# Fitting a helical minibinder to an anti-sigma factor antagonist

The surface this binder covers is a mostly helical patch on an anti-sigma factor antagonist from Bdellovibrionales. Leucines, valines and an isoleucine line it, with serines, glutamines and arginines around them. A 73-residue minibinder lays two helices across the patch.

Target sequence: MTKNIGIKIEDNGKAKVVSIEGLLDAPMASAVHERLYDVLEGDTSTLIFNLENLEYISSAGLRVLLYSAQKMQAKKGKTALCKLPKNVQRVLDISGLNTVFTIYPDVSEAIAAMA

Starting binder: NAERTRTRRDDRDEKIEELLDRFEEAADEILAAAAEDPDSDPESRARQKRRERRISAKVSRIIRLFLRLLSAV

A model of the two together, with the target as the first chain:
Amino acid sequence: MTKNIGIKIEDNGKAKVVSIEGLLDAPMASAVHERLYDVLEGDTSTLIFNLENLEYISSAGLRVLLYSAQKMQAKKGKTALCKLPKNVQRVLDISGLNTVFTIYPDVSEAIAAMA
Amino acid sequence: NAERTRTRRDDRDEKIEELLDRFEEAADEILAAAAEDPDSDPESRARQKRRERRISAKVSRIIRLFLRLLSAV
């Protein structure tokens, strides 16, 4: 089976940019967790999620984002979310998760601010 | 003191998993609240806001515990 098409991880100098598209449901959340394991356990100091093409997020999806933020914080790194769809933004507002993540309009601004 | 260090790491991992479980359960409530389309009338809007405040308070406690665990030495 090929790697999950809805998940792309790119190196951008000092950061890893993780793009997630489509449905961040339970199977996709497990795939994200698996794909990020080495990033989260390694020396990456800046993790940026690009959510421009995210259509849906489940509780498992929110869990994997929080898990990622916790792992990055534990190693003194930073986590950002970029290009949030309005429905995802509302979820973050209700949950208070915007206190855990720094939110930027796009990846370029996140890289510029966090580098 | 090595025993103390190893024990604290194991306990922290277990607490983190417990908090993630609690968060995922609360996130189901968040998603349900975010999906509702309350009527325009003031009473329906007020009920929705009270519900959102209760959920936000629960999640805020979970997040504060996360941040405390991340800062612990």

All structures and binding effects here are computed predictions; none has been measured. Each variant is built on the current lead, initially the starting binder, and compared with it. Mutations always refer to the binder.

## The leucine patch and its borders

P38A, I63L and L70M together rank level with the starting design, which remains the lead. Binder position 38 sits in a loop without steady target contact. On helix 2, the new L63 trades the target's V100 for L66, G96 and L97, while M70 keeps the target's Q70 and Q73 but leaves A74. These similar hydrophobic side chains appear to be tolerated.

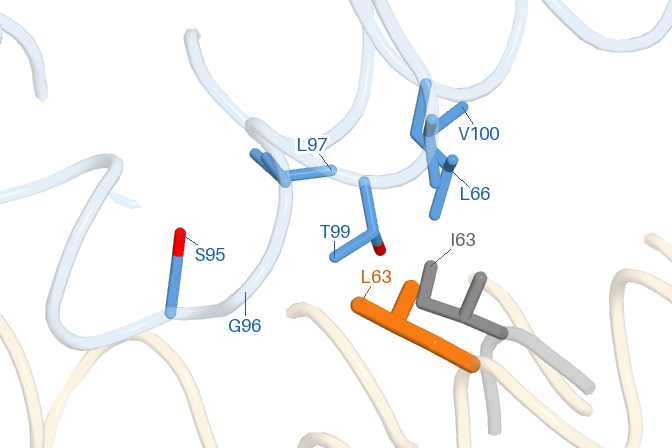
I63L near the target's L66, G96, L97 and V100, with the old side chain gray, the new one orange and target residues blue. Here and below, any dashes link polar atoms that lie close in one sampled model; the text goes by what most predictions agree on, which may be fewer bonds.

F23M with F66P is predicted to bind more weakly. On helix 1, F23 lies against the target's L62, R63, L66 and L97, of which methionine keeps only L66. Proline gives up the binder's other aromatic contact with L66 and may also distort helix 2.

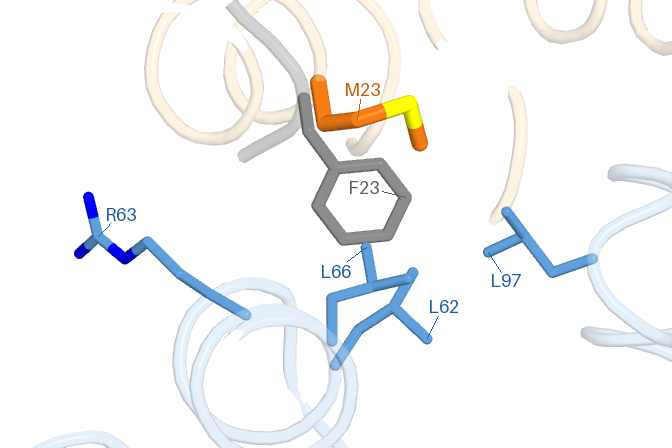
F23M among the target's L62, R63, L66 and L97.

Pairing E24T with L70A leaves the ranking essentially unchanged. Threonine replaces a salt bridge to the target's R63 with a hydrogen bond, still touching S59 but not A60. Alanine reaches only the target's Q73, so a large side chain at binder position 70 seems optional.

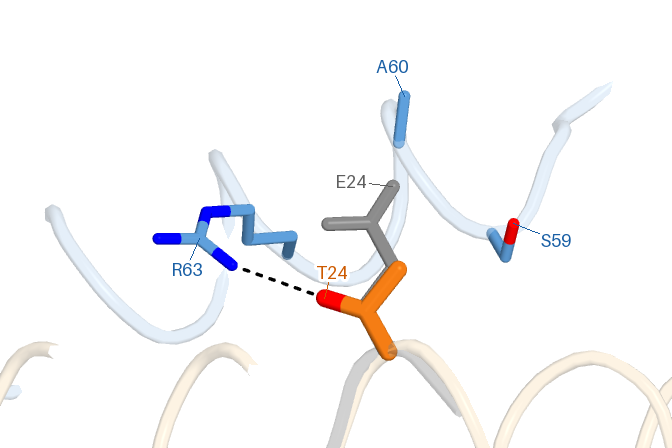
E24T beside the target's S59, A60 and R63.

The variant carrying L20W and F23V scores far below the lead. The binder's L20 normally rests on the target's R63, L66 and Y67, next to F23. Enlarging one and shrinking the other may spoil their joint fit, but no reliable binding arrangement emerges to confirm this.

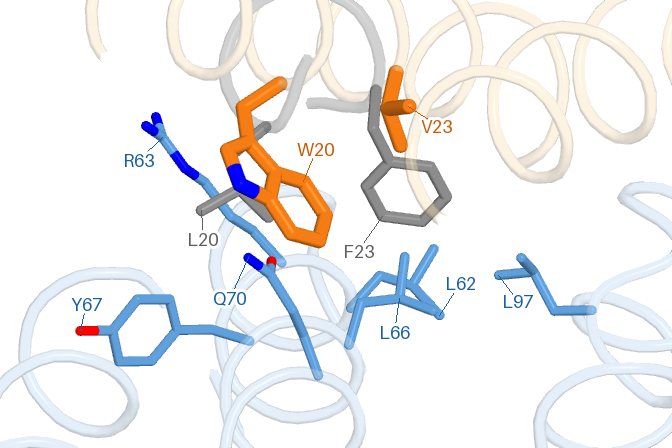
L20W and F23V with the target's L62, R63, L66, Y67 and L97.

A27K plus L70I ranks much lower, and the model cannot place the binder with confidence. A27 sits against the target's S59 and L62, where a long, charged lysine would plausibly be crowded, although an effect from the isoleucine cannot be excluded.

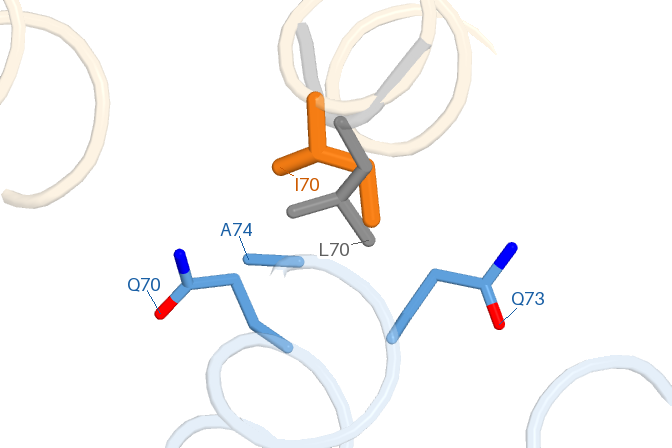
L70I laid onto the earlier design's pose, near the target's Q70, Q73 and A74.

## Helix 1 from end to end

Combining E17D, E24L and L70M gives weaker predicted binding. The shorter aspartate no longer reaches the target's R63, and leucine touches that arginine without pairing with its charge. M70 preserves the old contacts with the target's Q70, Q73 and A74, making the lost salt bridges the likelier cause.

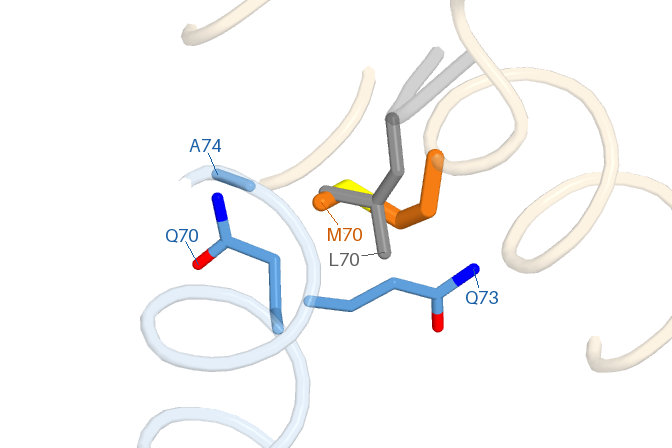
L70M against the target's Q70, Q73 and A74.

I16N, E17S and A34S score below the lead. The binder loses its packing on the target's Q70, a salt bridge to R63 and its contact with R90, respectively. All the polar replacements merely graze the target, so the cost may be shared.

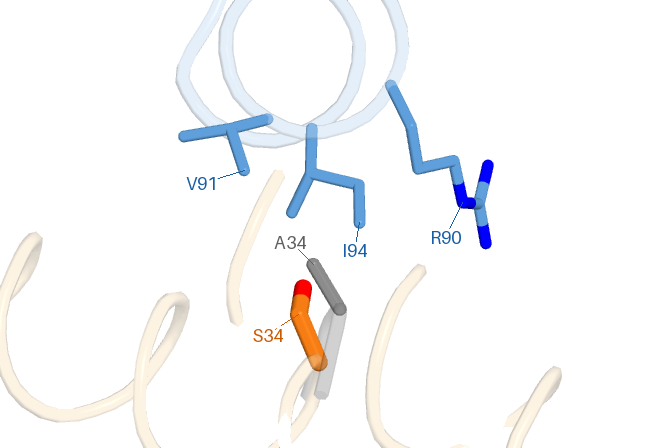
A34S near the target's R90, V91 and I94.

With L20F, F23V and L31R, the ranking drops sharply. The binder's L31 ordinarily nestles among the target's S58, S59, L62 and V91, a partly greasy site that seems ill suited to arginine. The predicted complex is too uncertain to separate that change from the other two.

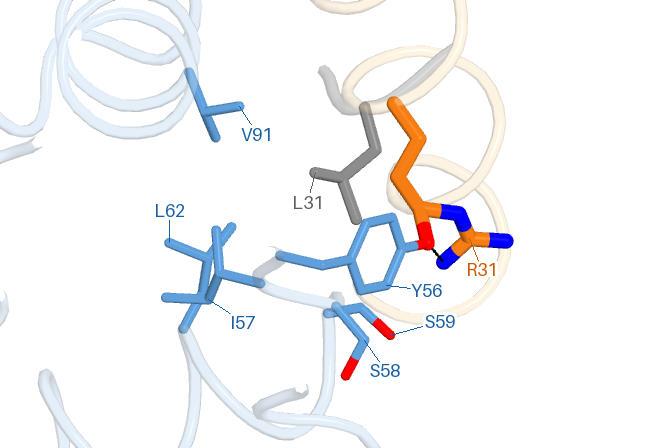
L31R with the target's S58, S59, L62 and V91.

The trio L20E, D28Y and L31H is expected to bind more weakly. E20 gains a salt bridge to the target's R63 but abandons L66 and Y67, and the binder's E17 and D21 lose their own bridges. Tyrosine drops the hydrogen bond to the target's S59, while histidine leaves the leucine's site for Y56.

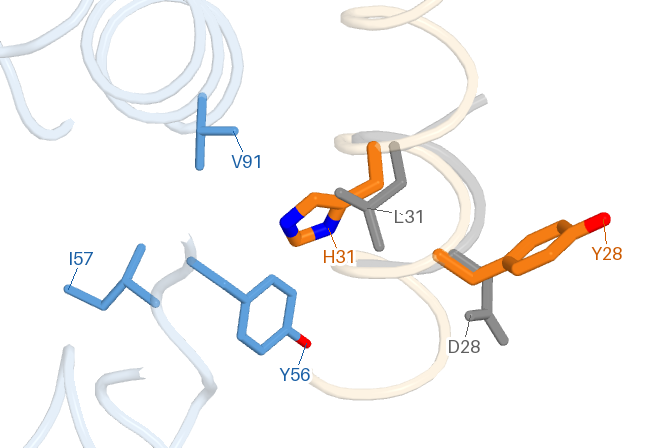
L31H and D28Y near the target's Y56, I57 and V91, with the old binder laid onto the new pose.

I16G alongside F23M ranks lower. Glycine has no side chain to offer the target's Q70 and tends to destabilize helices. Methionine reaches the target's L66 and L97 but misses L62 and R63, again covering less than phenylalanine.

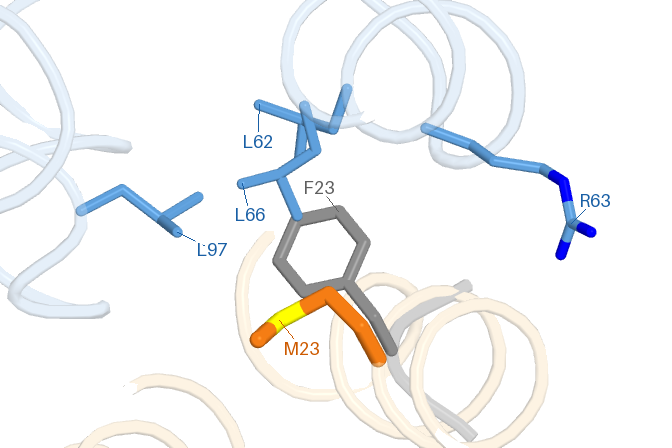
F23M beside the target's L62, R63, L66 and L97.

## Around the target's S59 and I94

I30L with S60Q is predicted to bind more tightly and becomes the current lead. L30 stays on the target's I94 and S95 while releasing V91. On helix 2, where serine made no steady contact, the longer Q60 hydrogen-bonds to the backbone of the target's I94 and lies against G96. That added reach could explain the gain despite some lost packing nearby, though neither mutation is tested alone.

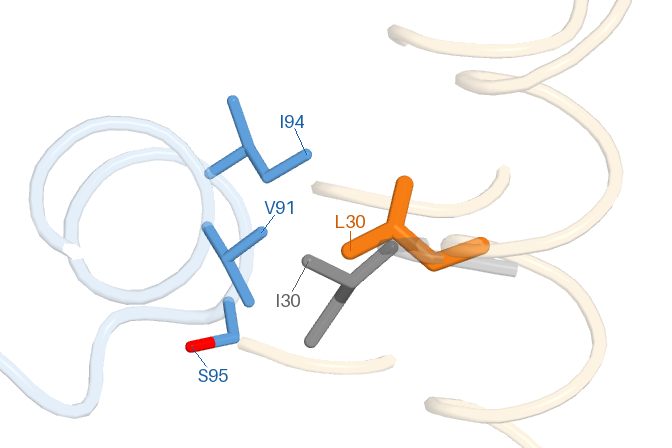
I30L next to the target's V91, I94 and S95.

Adding F23Y, L31Q and L70H yields a lower rank. Each brings new hydrogen bonding to the target: tyrosine to the S95 backbone, glutamine to the I57 and S59 backbone, and histidine to Q73. However, position 31 leaves the target's V91, the binder's Q60 loses its contacts, and its E52 no longer pairs with the target's R90. The new bonds apparently do not compensate.

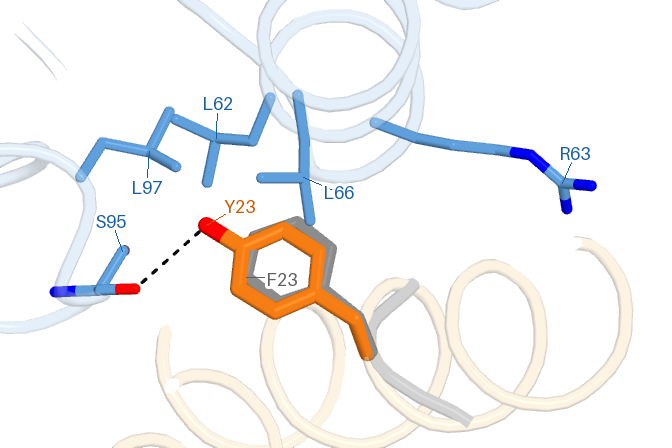
F23Y with the target's L62, R63, L66, S95 and L97.

L31K and I63A together score far below the lead. Lysine exchanges packing on the target's S58, S59 and V91 for a hydrogen bond to the I57 backbone. In this lead, the binder's I63 touches the target's L66, L97 and V100, and alanine loses L97. Both changes probably thin the hydrophobic center of the interface.

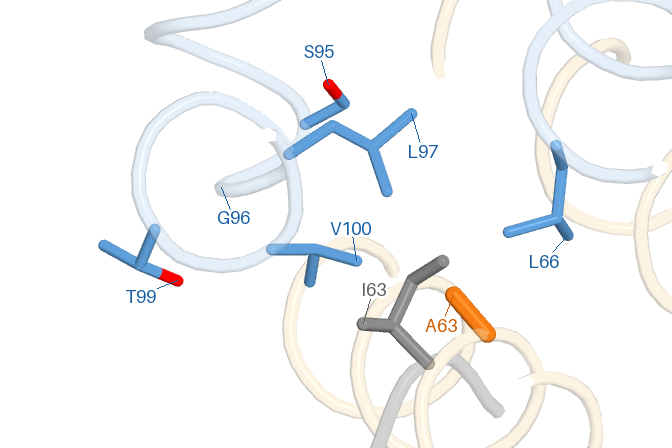
I63A facing the target's L66, L97 and V100.

Predicted binding is much weaker for D21S with L31F. Serine hardly reaches the target's R63, where aspartate formed a salt bridge. Phenylalanine keeps the leucine's partners and adds the target's L62, so its contacts show no obvious fault. The missing bridge or a strained fit of the ring could be responsible.

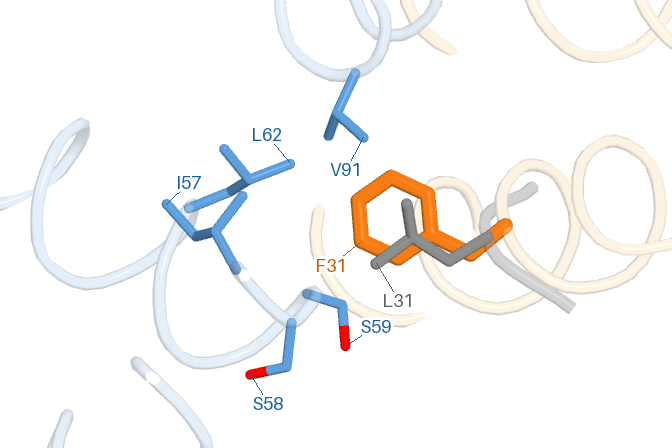
L31F among the target's S58, S59, L62 and V91.

## Across both binder helices

E24T, D28H and I63N rank far lower. T24 and H28 still hydrogen-bond to the target's R63 and S59, respectively, but both acidic charges are gone. N63 bonds to the target's Q70 while leaving L66 and V100, and the binder's Q60 loses its hold. Since E24T appeared in a neutral variant earlier, suspicion leans toward the other mutations.

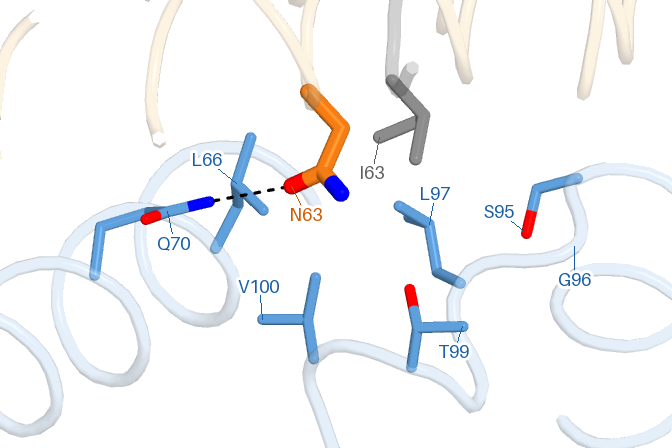
I63N near the target's L66, Q70, L97 and V100.

The pair L31K and L67F scores well below the lead. F67 spreads over the target's L66, A69, Q70, Q73 and V100, where leucine only brushed T99 and V100. Meanwhile, lysine again reaches the target's I57 backbone and gives up S58 and S59, and the binder's Q60 loses its backbone bond. A charge at position 31 is a plausible liability, given both lysine variants.

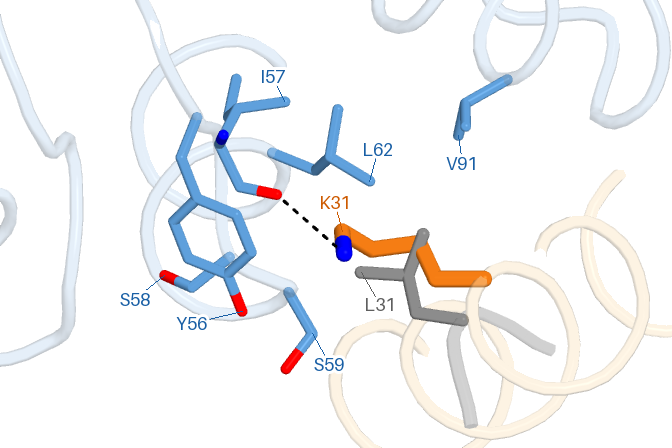
L31K with the target's I57, S58, S59 and V91.

L20Q, F23W and L67N are predicted to bind more weakly. Q20 makes no lasting contact, W23 bonds to the target's S59 backbone but loses L97, and N67 bonds to the target's Q70. The binder shifts, and its E17 and D21 salt bridges to the target's R63 break, perhaps because the larger ring needs room.

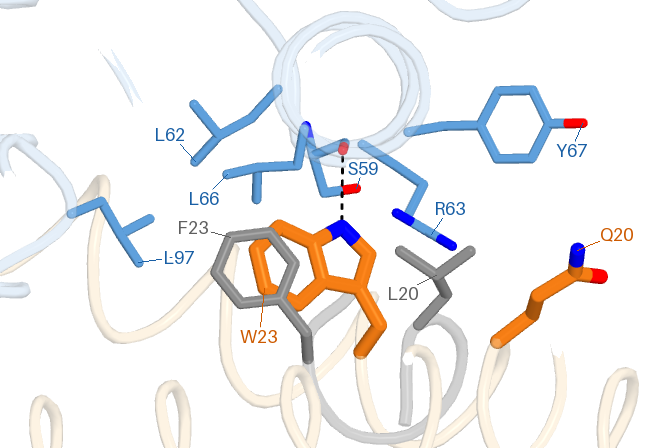
F23W and L20Q beside the target's S59, L62, R63, L66, Y67 and L97.

## The rim of the interface

I16L, D21Q and L70M rank higher, and this variant takes over as the current lead. L16 still rests on the target's Q70, M70 still meets Q70 and Q73, and Q21 turns a salt bridge with R63 into a hydrogen bond. So little changes that the contacts do not explain the gain. The new residues all favor helices, which may help.

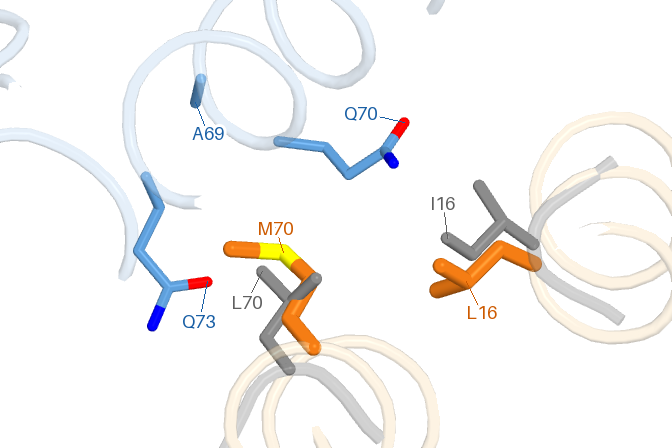
L70M and I16L around the target's A69, Q70 and Q73.

A34M with S71N scores about the same as the lead and is not kept. Methionine settles onto the target's R90, V91 and I94, where alanine made only glancing contact, and asparagine adds a hydrogen bond to the target's Q73. Extra contacts at these edges seem to bring little.

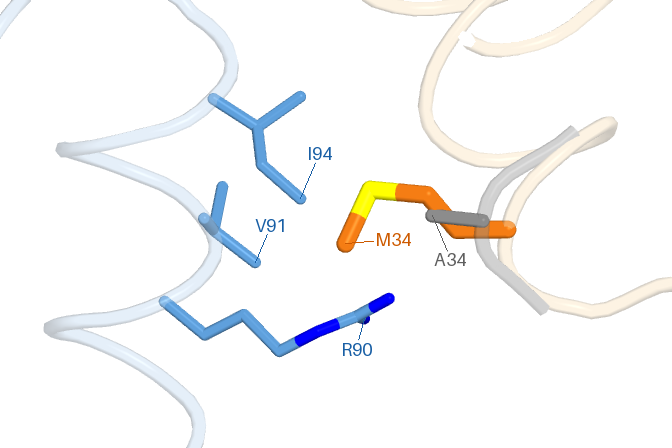
A34M against the target's R90, V91 and I94.

## What this surface asks of a binder

The best design carries I16L, D21Q, I30L, S60Q and L70M. It ranks far above the start, and its interface is predicted with confidence.

Final binder: NAERTRTRRDDRDEKLEELLQRFEEAADELLAAAAEDPDSDPESRARQKRRERRISAKVQRIIRLFLRLMSAV

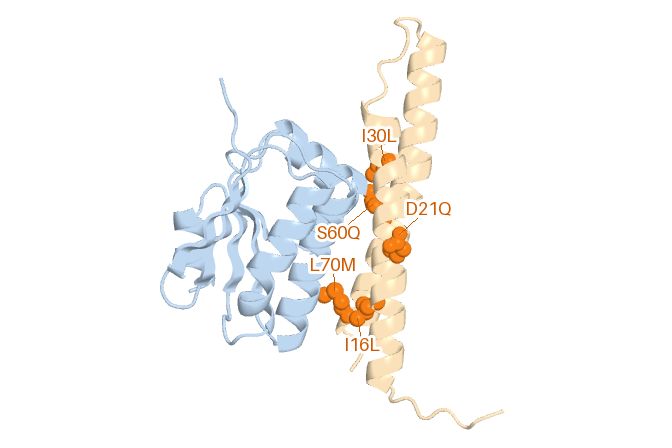
The whole final complex, with the target pale blue, the binder pale orange and side chains that differ from the start as orange spheres.

Mutations always come in groups here, so preferences at single positions are inferences. The predictions favor a hydrophobic center, with the binder's L20 and F23 over the target's L66 and its neighbors, L31 against V91, and isoleucine or leucine at binder position 63. Every variant that replaces L20, F23 or L31 ranks lower. A small alanine appears to suit binder position 27.

Around that center, they favor side chains long enough to reach polar partners. The binder's E17, Q21 and E24 surround the target's R63, its D28 bonds to S59, and its E52 pairs with R90. Leucine at binder position 30 and glutamine at 60 meet the target's I94 region, while leucine at 16 and methionine at 70 cover the target's Q70, with position 70 looking fairly permissive.

The predictions discourage charged, polar or oversized replacements in the center, proline or glycine in the contacting helices, and stripping partners from the target's R63. New hydrogen bonds look most useful when they leave the hydrophobic center largely intact.